# Mutating a nanobody against a MerR family regulator

Our target was a MerR family transcriptional regulator from Actinomycetota, possibly just one domain of it.

Target sequence: MSTDPLHPLDDPDHPVLTMSQAAELLGVQAAFLRSLDSGGVLSPHRSPGGHRRYSRAQLRIAARVRVLLDDGHPLSSAQVIVQLQDDLADAVADADAARQELRDHDSRSA

Starting nanobody, numbered sequentially along the chain: QVQLVETGGGLVQPGGSLRLSCTASGFSVEFLDMTWYRQAPGKQRELVAVIEIPRDRTNYTDSVRGRFTISRDNTKNMVYLQMNSLKPEDTAVYYCNVRFGGSWGQGTQVTVSS

Co-folded model of the target and the binder:
């Protein structure tokens, strides 16, 4: 078990940002963020008081969706494109890790 | 409104250096993978460099690796391309963009000539 977890503020998945803070960081209106929540693109955590809290990872998703909408894609297509981009990145990372494991194995066998 | 403004291009001798700047407005570069592309006359636009969040991992096309460096300044909402050891083959209009973005700025001309 790892004994060095990320601090909450350093964790990109930690939902610390209010809607106002998220909107300011992204350069969007709060209404845009509400539309992504309503559309099922984001599922922000709710504080004990019922207020939306956003993670930095969710802000990245919102920013990427915003760019695709500005390029003329409908929301449903933008969501699929973002998911495909992430799937491709994961596949490339997996391939790179597999190549490194193979090189490391060959070196140990020598 | 998403806008990208490239500056810093110019005429330089082979072996010289230039630093290109990209000022973004209407979005925050902090939350997006950012790229530089270039287009030489009569050629397709080609990817030059990418910087990926969250750890700012960089990657480059083979012809510029070791000579060019992409970076960003989130507080100024800017992206940079430091170009060293320039060659005539680097002559092109350079564009910054969001990775996979479809909107382009005017670009900045880099000309490497003796």
């Amino acid at each position: 078990m790892s004994t060095d977890p990320l601090h909450p503020l350093d964790d990109p998945d930690h939902p610390v940002l209010t809607m106002s803070q998220a909107a300011e960081l992204l350069g969007v209106q709060a209404a845009f963020l509400r539309s992504l929540d309503s559309g099922g693109v984001l599922s922000p955590h709710r504080s004990p008081g019922g207020h939306r809290r956003y993670s930095r990872a969710q802000l990245r998703i919102a920013a990427r969706v915003r760019v695709l909408l500005d390029d003329g894609h409908p929301l449903s297509s933008a969501q699929v494109i973002v998911q495909l981009q992430d799937d491709l990145a994961d596949a490339v990372a997996d391939a790179d890790a597999a190549r490194q494991e193979l090189r490391d194995h060959d070196s140990r066998s020598a | 409104q998403v806008q990208l403004v490239e500056t810093g291009g110019g005429l330089v001798q082979p072996g010289g250096s230039l630093r290109l700047s990209c000022t973004a407005s209407g979005f925050s570069v902090e939350f997006l993978d950012m790229t530089w592309y270039r287009q030489a006359p009569g050629k397709q636009r080609e990817l030059v460099a990418v910087i990926e969040i969250p750890r700012d991992r960089t990657n480059y096309t083979d012809s510029v690796r070791g000579r060019f460096t992409i970076s960003r300044d989130n507080t100024k909402n800017m992206v940079y391309l430091q170009m060293n050891s320039l060659k005539p083959e680097d002559t092109a209009v350079y564009y910054c963009n969001v990775r996979f973005g479809g909107s382009w700025g005017q670009g900045t001309q880099v000309t490497v000539s003796s």

Every structure and binding effect here is a computed prediction, and none was measured in an experiment.

## Trial 1: F100N+G101S

With F100N+G101S applied, predicted binding was roughly maintained. In the binder's CDR3, N100 only grazed target D71 and Q85, as F100 had. S101 supplied a hydroxyl that hydrogen-bonded to D71, but the pair brought no clear gain, so we kept the starting design.

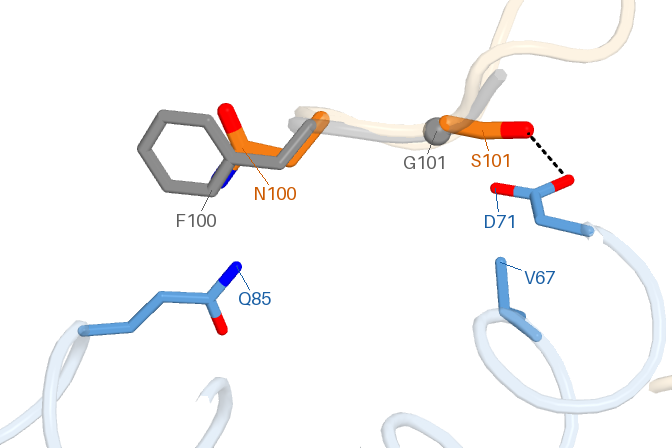
F100N+G101S beside target V67, D71 and Q85, with old side chains in gray, new ones in orange and target residues in blue. Throughout, dashed lines are the polar contacts of just the one model drawn; the text follows the consensus of the predictions, so the two can differ.

## Trial 2: F27H

Next came F27H in CDR1, and predicted binding improved. The phenylalanine had only brushed target L26, whereas the histidine lay against target R66 and V67 and hydrogen-bonded to D70. A ring with polar nitrogens plausibly suited this mix of greasy and charged neighbors. This became the parent sequence, our running best.

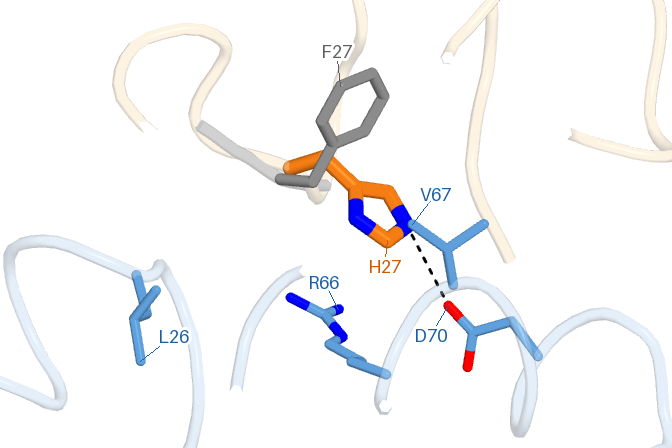
F27H with target L26, R66, V67 and D70.

## Trial 3: G102T+S103E

When G102T+S103E was introduced, the modelled complex was weaker. In CDR3, T102 still hydrogen-bonded to target D71, as the glycine backbone had. But E103 put a negative charge near that same aspartate, which serine had hardly touched. Repulsion was a likely cause, though neither mutation was tested alone.

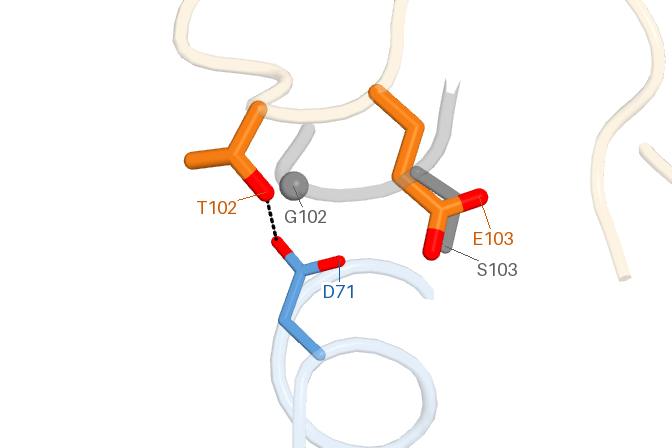
G102T+S103E near target D71.

## Trial 4: L32N+V98L

Against the target, L32N+V98L made for a far worse predicted binder. In the parent sequence, L32 of CDR1 nestled against target A63, R64 and V67, and V98 of CDR3 also met V67. The variant could not be placed reliably, and this trial alone could not tell us which mutation mattered.

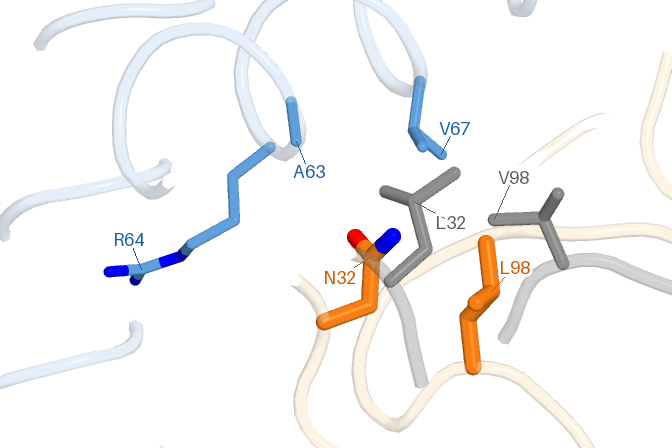
L32N+V98L with target A63, R64 and V67.

## Trial 5: F100Y

With F100Y applied, binding was expected to stay about the same. Both rings rested against target Q85, and the added hydroxyl found no evident partner. We kept phenylalanine.

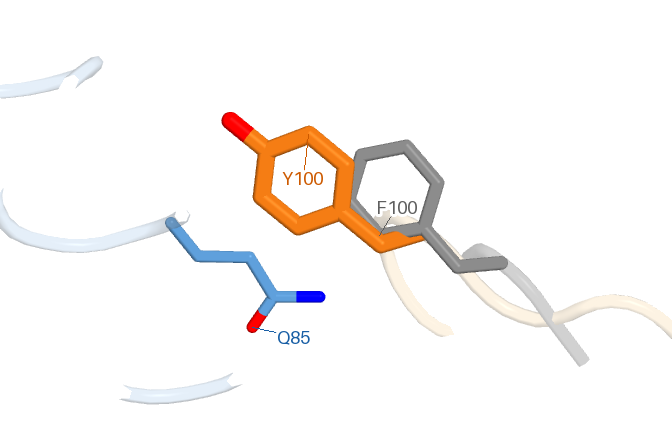
F100Y beside target Q85.

## Trial 6: L32N

Here we had L32N by itself, and predicted binding worsened sharply. Again no dependable binding pose emerged, so this mutation was enough to cause a loss like that in trial 4. Asparagine is close to leucine in size, but its polar amide probably made a poor partner for target A63, V67 and the hydrocarbon stem of R64.

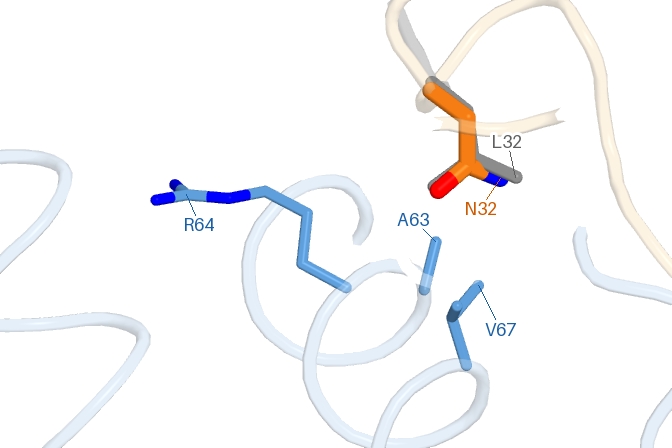
L32N, laid onto the parent sequence's pose, with target A63, R64 and V67.

## Trial 7: G26N+I53V

When G26N+I53V was introduced, the predicted complex was tighter. Binder position 26, in CDR1, kept its backbone hydrogen bond to target R66, and the smaller V53, in CDR2, still leaned on target R60. These contacts did not explain the gain. Both mutations went into the parent sequence.

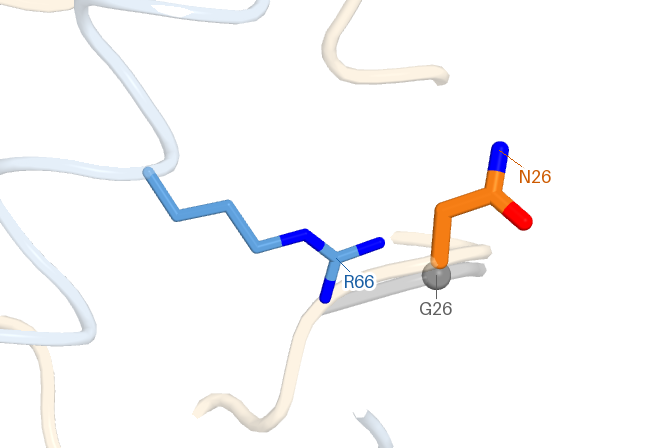
G26N beside target R66.

## Trial 8: L32V+P54R

L32V+P54R gave us a much poorer predicted binder. The shorter V32 kept target A63 and R64 but no longer reached V67. In CDR2, P54 had rested on target R60, while R54 formed salt bridges to target D86 and D90. Binder R55 also paired with D90, but binder S28 lost its hold on target L25 and L26. The new salt bridges apparently could not offset the losses around CDR1.

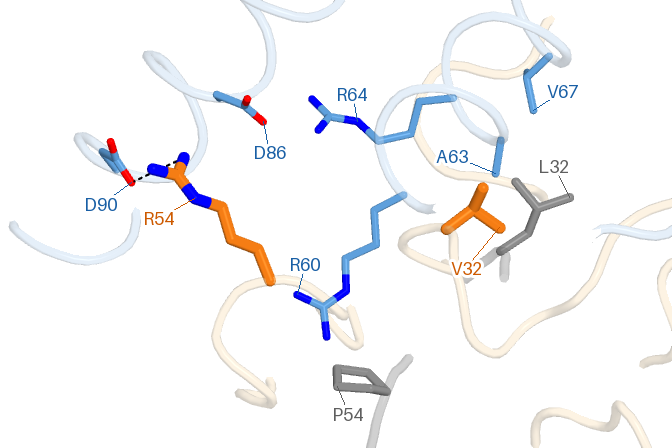
L32V+P54R with target R60, A63, R64, V67, D86 and D90.

## Trial 9: P54E+G101R

With P54E+G101R applied, predicted binding was enhanced. Where G101 had only skimmed target D71, R101 formed a salt bridge with it. E54 gave up the proline's contact with target R60 and found no lasting partner.

Elsewhere, R60 gained a hydrogen bond to the backbone of binder F31 and regained the salt bridge with binder D33 seen at the start, while binder N59 bonded to target D96. Binder V98 let go of target V67, and G102 of D71. Charge pairing at 101 was an attractive explanation, but we could not separate the mutations. Both joined the parent sequence.

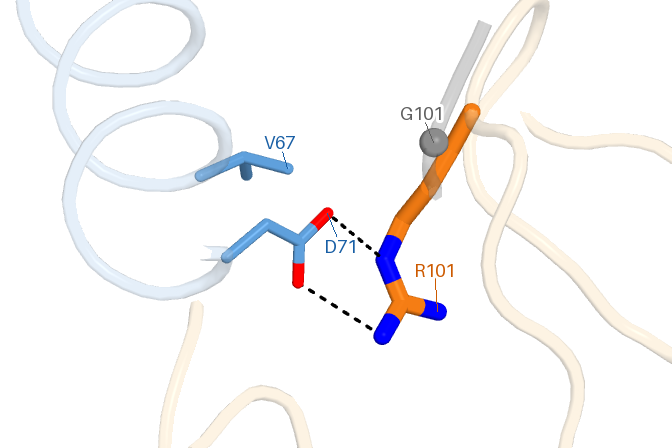
G101R with target V67 and D71, the old binder laid onto the new pose.

## Trial 10: L32F

Turning to L32F, we saw predicted binding worsen greatly. The ring touched target L26, A63 and V67 but lost R64, and the pose shifted. Binder S28 and G102 picked up backbone hydrogen bonds, yet V2 and H27 left target V67, and H27 lost its bond to D70. Being hydrophobic was evidently not enough, and the ring was probably too bulky.

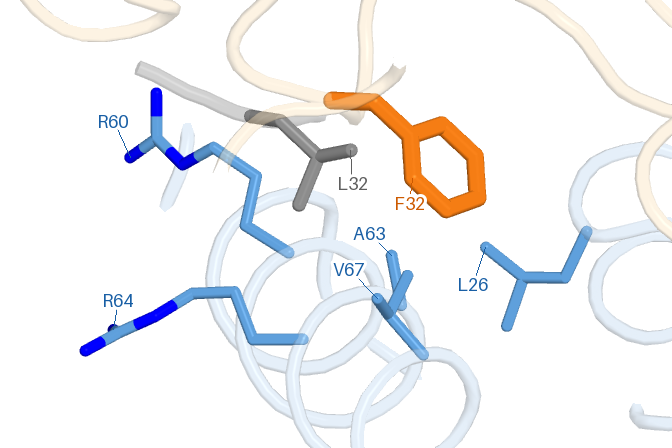
L32F with target L26, R60, A63, R64 and V67.

## Trial 11: F31E+L32I

When F31E+L32I was introduced, the complex was predicted to be far weaker, and it had no trustworthy pose. Binder F31 had sat among target L25, L26, R56, L59 and R60. Glutamate would put a charge against those leucines, while isoleucine would change the shape presented to target A63, R64 and V67. Either could have contributed.

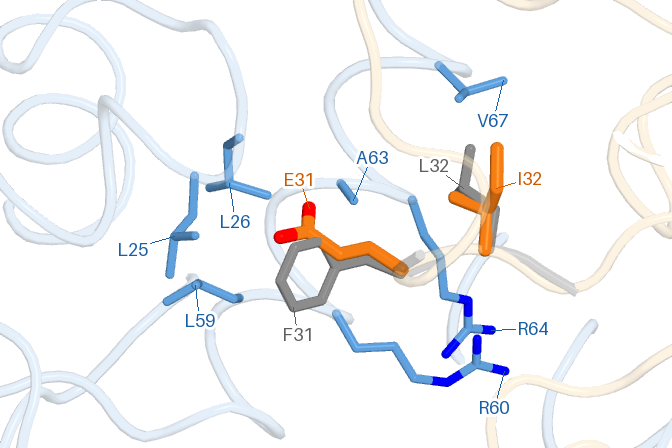
F31E+L32I, laid onto the parent sequence's pose, with target L25, L26, L59, R60, A63, R64 and V67.

## Trial 12: L32N+D33G

L32N+D33G made for a much worse predicted binder, with no convincing placement on the target. It removed both the leucine's hydrophobic contacts and the carboxylate that paired with target R60. Since L32N had been so damaging alone, we learned little about D33G.

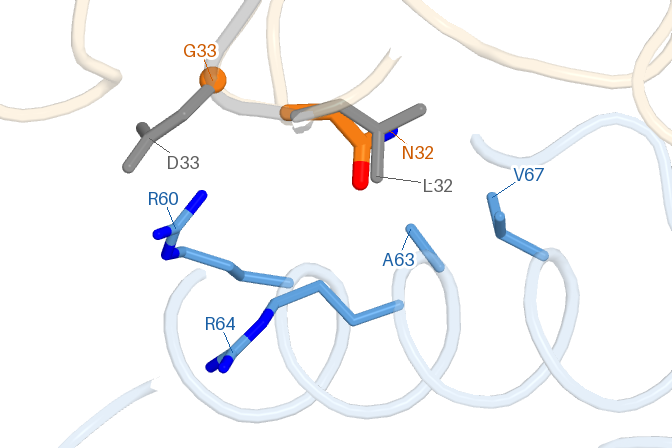
L32N+D33G, laid onto the parent sequence's pose, with target R60, A63, R64 and V67.

## Trial 13: E30F+F100L

With E30F+F100L applied, binding was expected to be reduced. In CDR1, F30 lost the glutamate's salt bridge to target R56 and made no consistent contact. Binder F100 had by now been lying across target Q85, L88 and A89, and the smaller leucine kept only Q85.

The pose moved, with binder H27 trading target V67 and D70 for L25, and binder V98 and R101 taking over from V2 at V67. Either the lost charge pair or the lost ring might have been responsible.

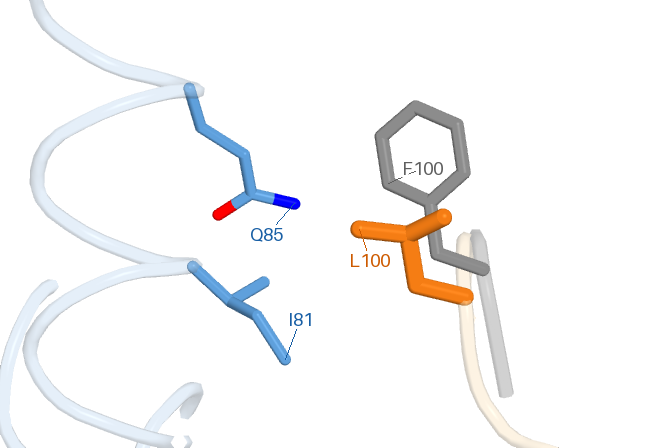
F100L with target I81 and Q85, the old binder laid onto the new pose.

## Trial 14: L32N+F100N

For L32N+F100N, predicted binding fell steeply. N32 held no stable contact, and N100 left target Q85, L88 and A89, merely grazing D71. As the binder shifted, its V2 and H27 lost target V67, and the H27 bond to D70 broke. Both mutations swapped hydrophobic surface for an amide, though L32N could have sufficed.

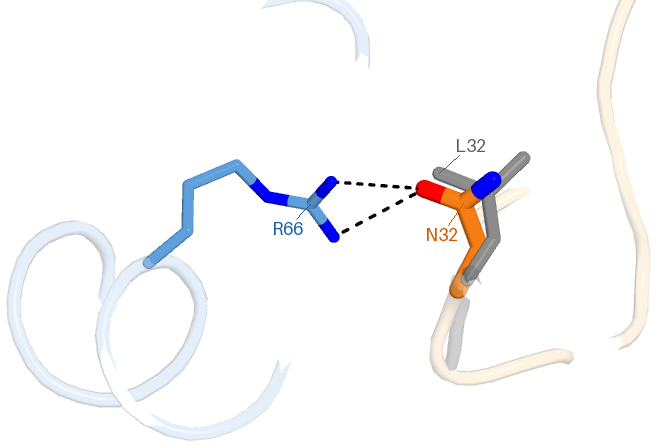
L32N with target R66, the old binder laid onto the new pose.

## Trial 15: E30D+F31I

When E30D+F31I was introduced, the modelled complex was much weaker. The shorter D30 kept the charge but lost the salt bridge to target R56, and I31 made only glancing contact with target L25, L26, R60 and A63. The pose slid, and although binder R101 met target V67 and G102 bonded to D71, V2 and H27 lost their grip on V67, and H27 on D70. Reach and ring area may both have mattered.

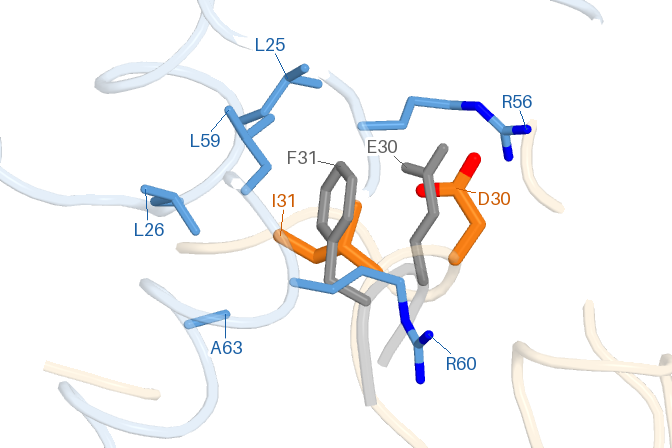
E30D+F31I with target L25, L26, R56, L59, R60 and A63.

## Trial 16: R99K+F100Y

R99K+F100Y left us with an essentially unchanged predicted binder. In CDR3, R99 had only brushed target Q85, A89 and V92, and lysine made no persistent contact. Y100 retained Q85 but not L88 or A89, and binder N59 lost its bond to target D96. These contacts seemed dispensable, but with no gain we kept the parent sequence.

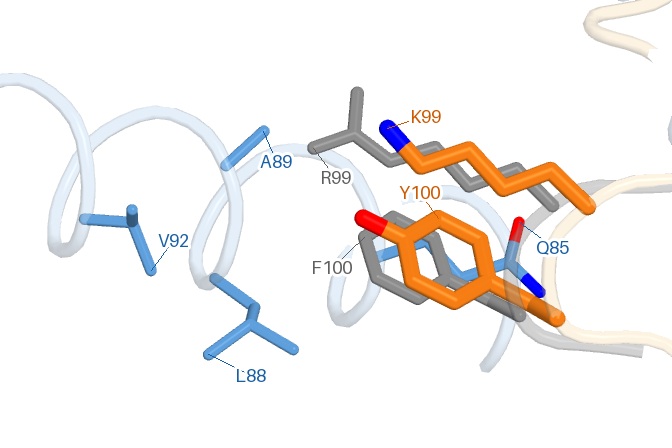
R99K+F100Y with target Q85, L88, A89 and V92.

## Trial 17: D33N

With D33N applied, predicted binding was greatly reduced. Asparagine kept the aspartate's shape but not its charge, and the salt bridge to target R60 disappeared. The binder adopted a different pose, with N33 against target V67. That suggested the charge pair had helped to orient the whole nanobody.

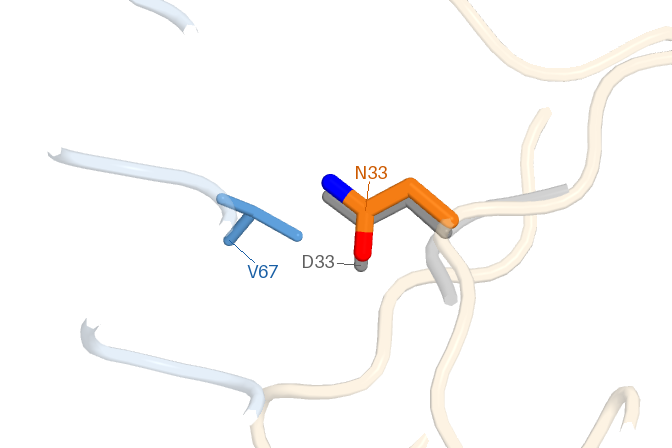
D33N with target V67, the old binder laid onto the new pose.

## What this target wants from a binder

Our best design came from trial 9 and carried G26N+F27H+I53V+P54E+G101R. It was predicted to bind far better than the starting design, with a confidently modelled interface.

Final sequence: QVQLVETGGGLVQPGGSLRLSCTASNHSVEFLDMTWYRQAPGKQRELVAVIEVERDRTNYTDSVRGRFTISRDNTKNMVYLQMNSLKPEDTAVYYCNVRFRGSWGQGTQVTVSS

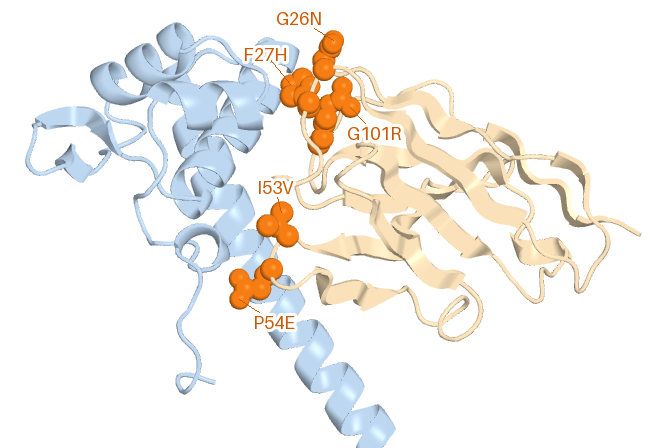
The final complex, with the target in pale blue, the binder in pale orange and side chains that differ from the start as orange spheres.

On this helical surface, the predictions favored a hydrophobic center in CDR1 with polar partners around it. They favored leucine at binder position 32, against target A63, R64 and V67, an acid at 33 for target R60, and histidine at 27 to contact target V67 and bond to D70. Single mutations supported each of these.

Paired mutations pointed, less firmly, to phenylalanine at binder position 31 for the target's leucine-rich patch, glutamate at 30 for target R56, and arginine at 101 for target D71. Position 100 accepted either phenylalanine or tyrosine.

The predictions argued against a polar or bulky residue at 32, against neutralizing D33, and probably against shrinking F31 or placing an acid near target D71. New contacts elsewhere did not rescue any variant that loosened the CDR1 center.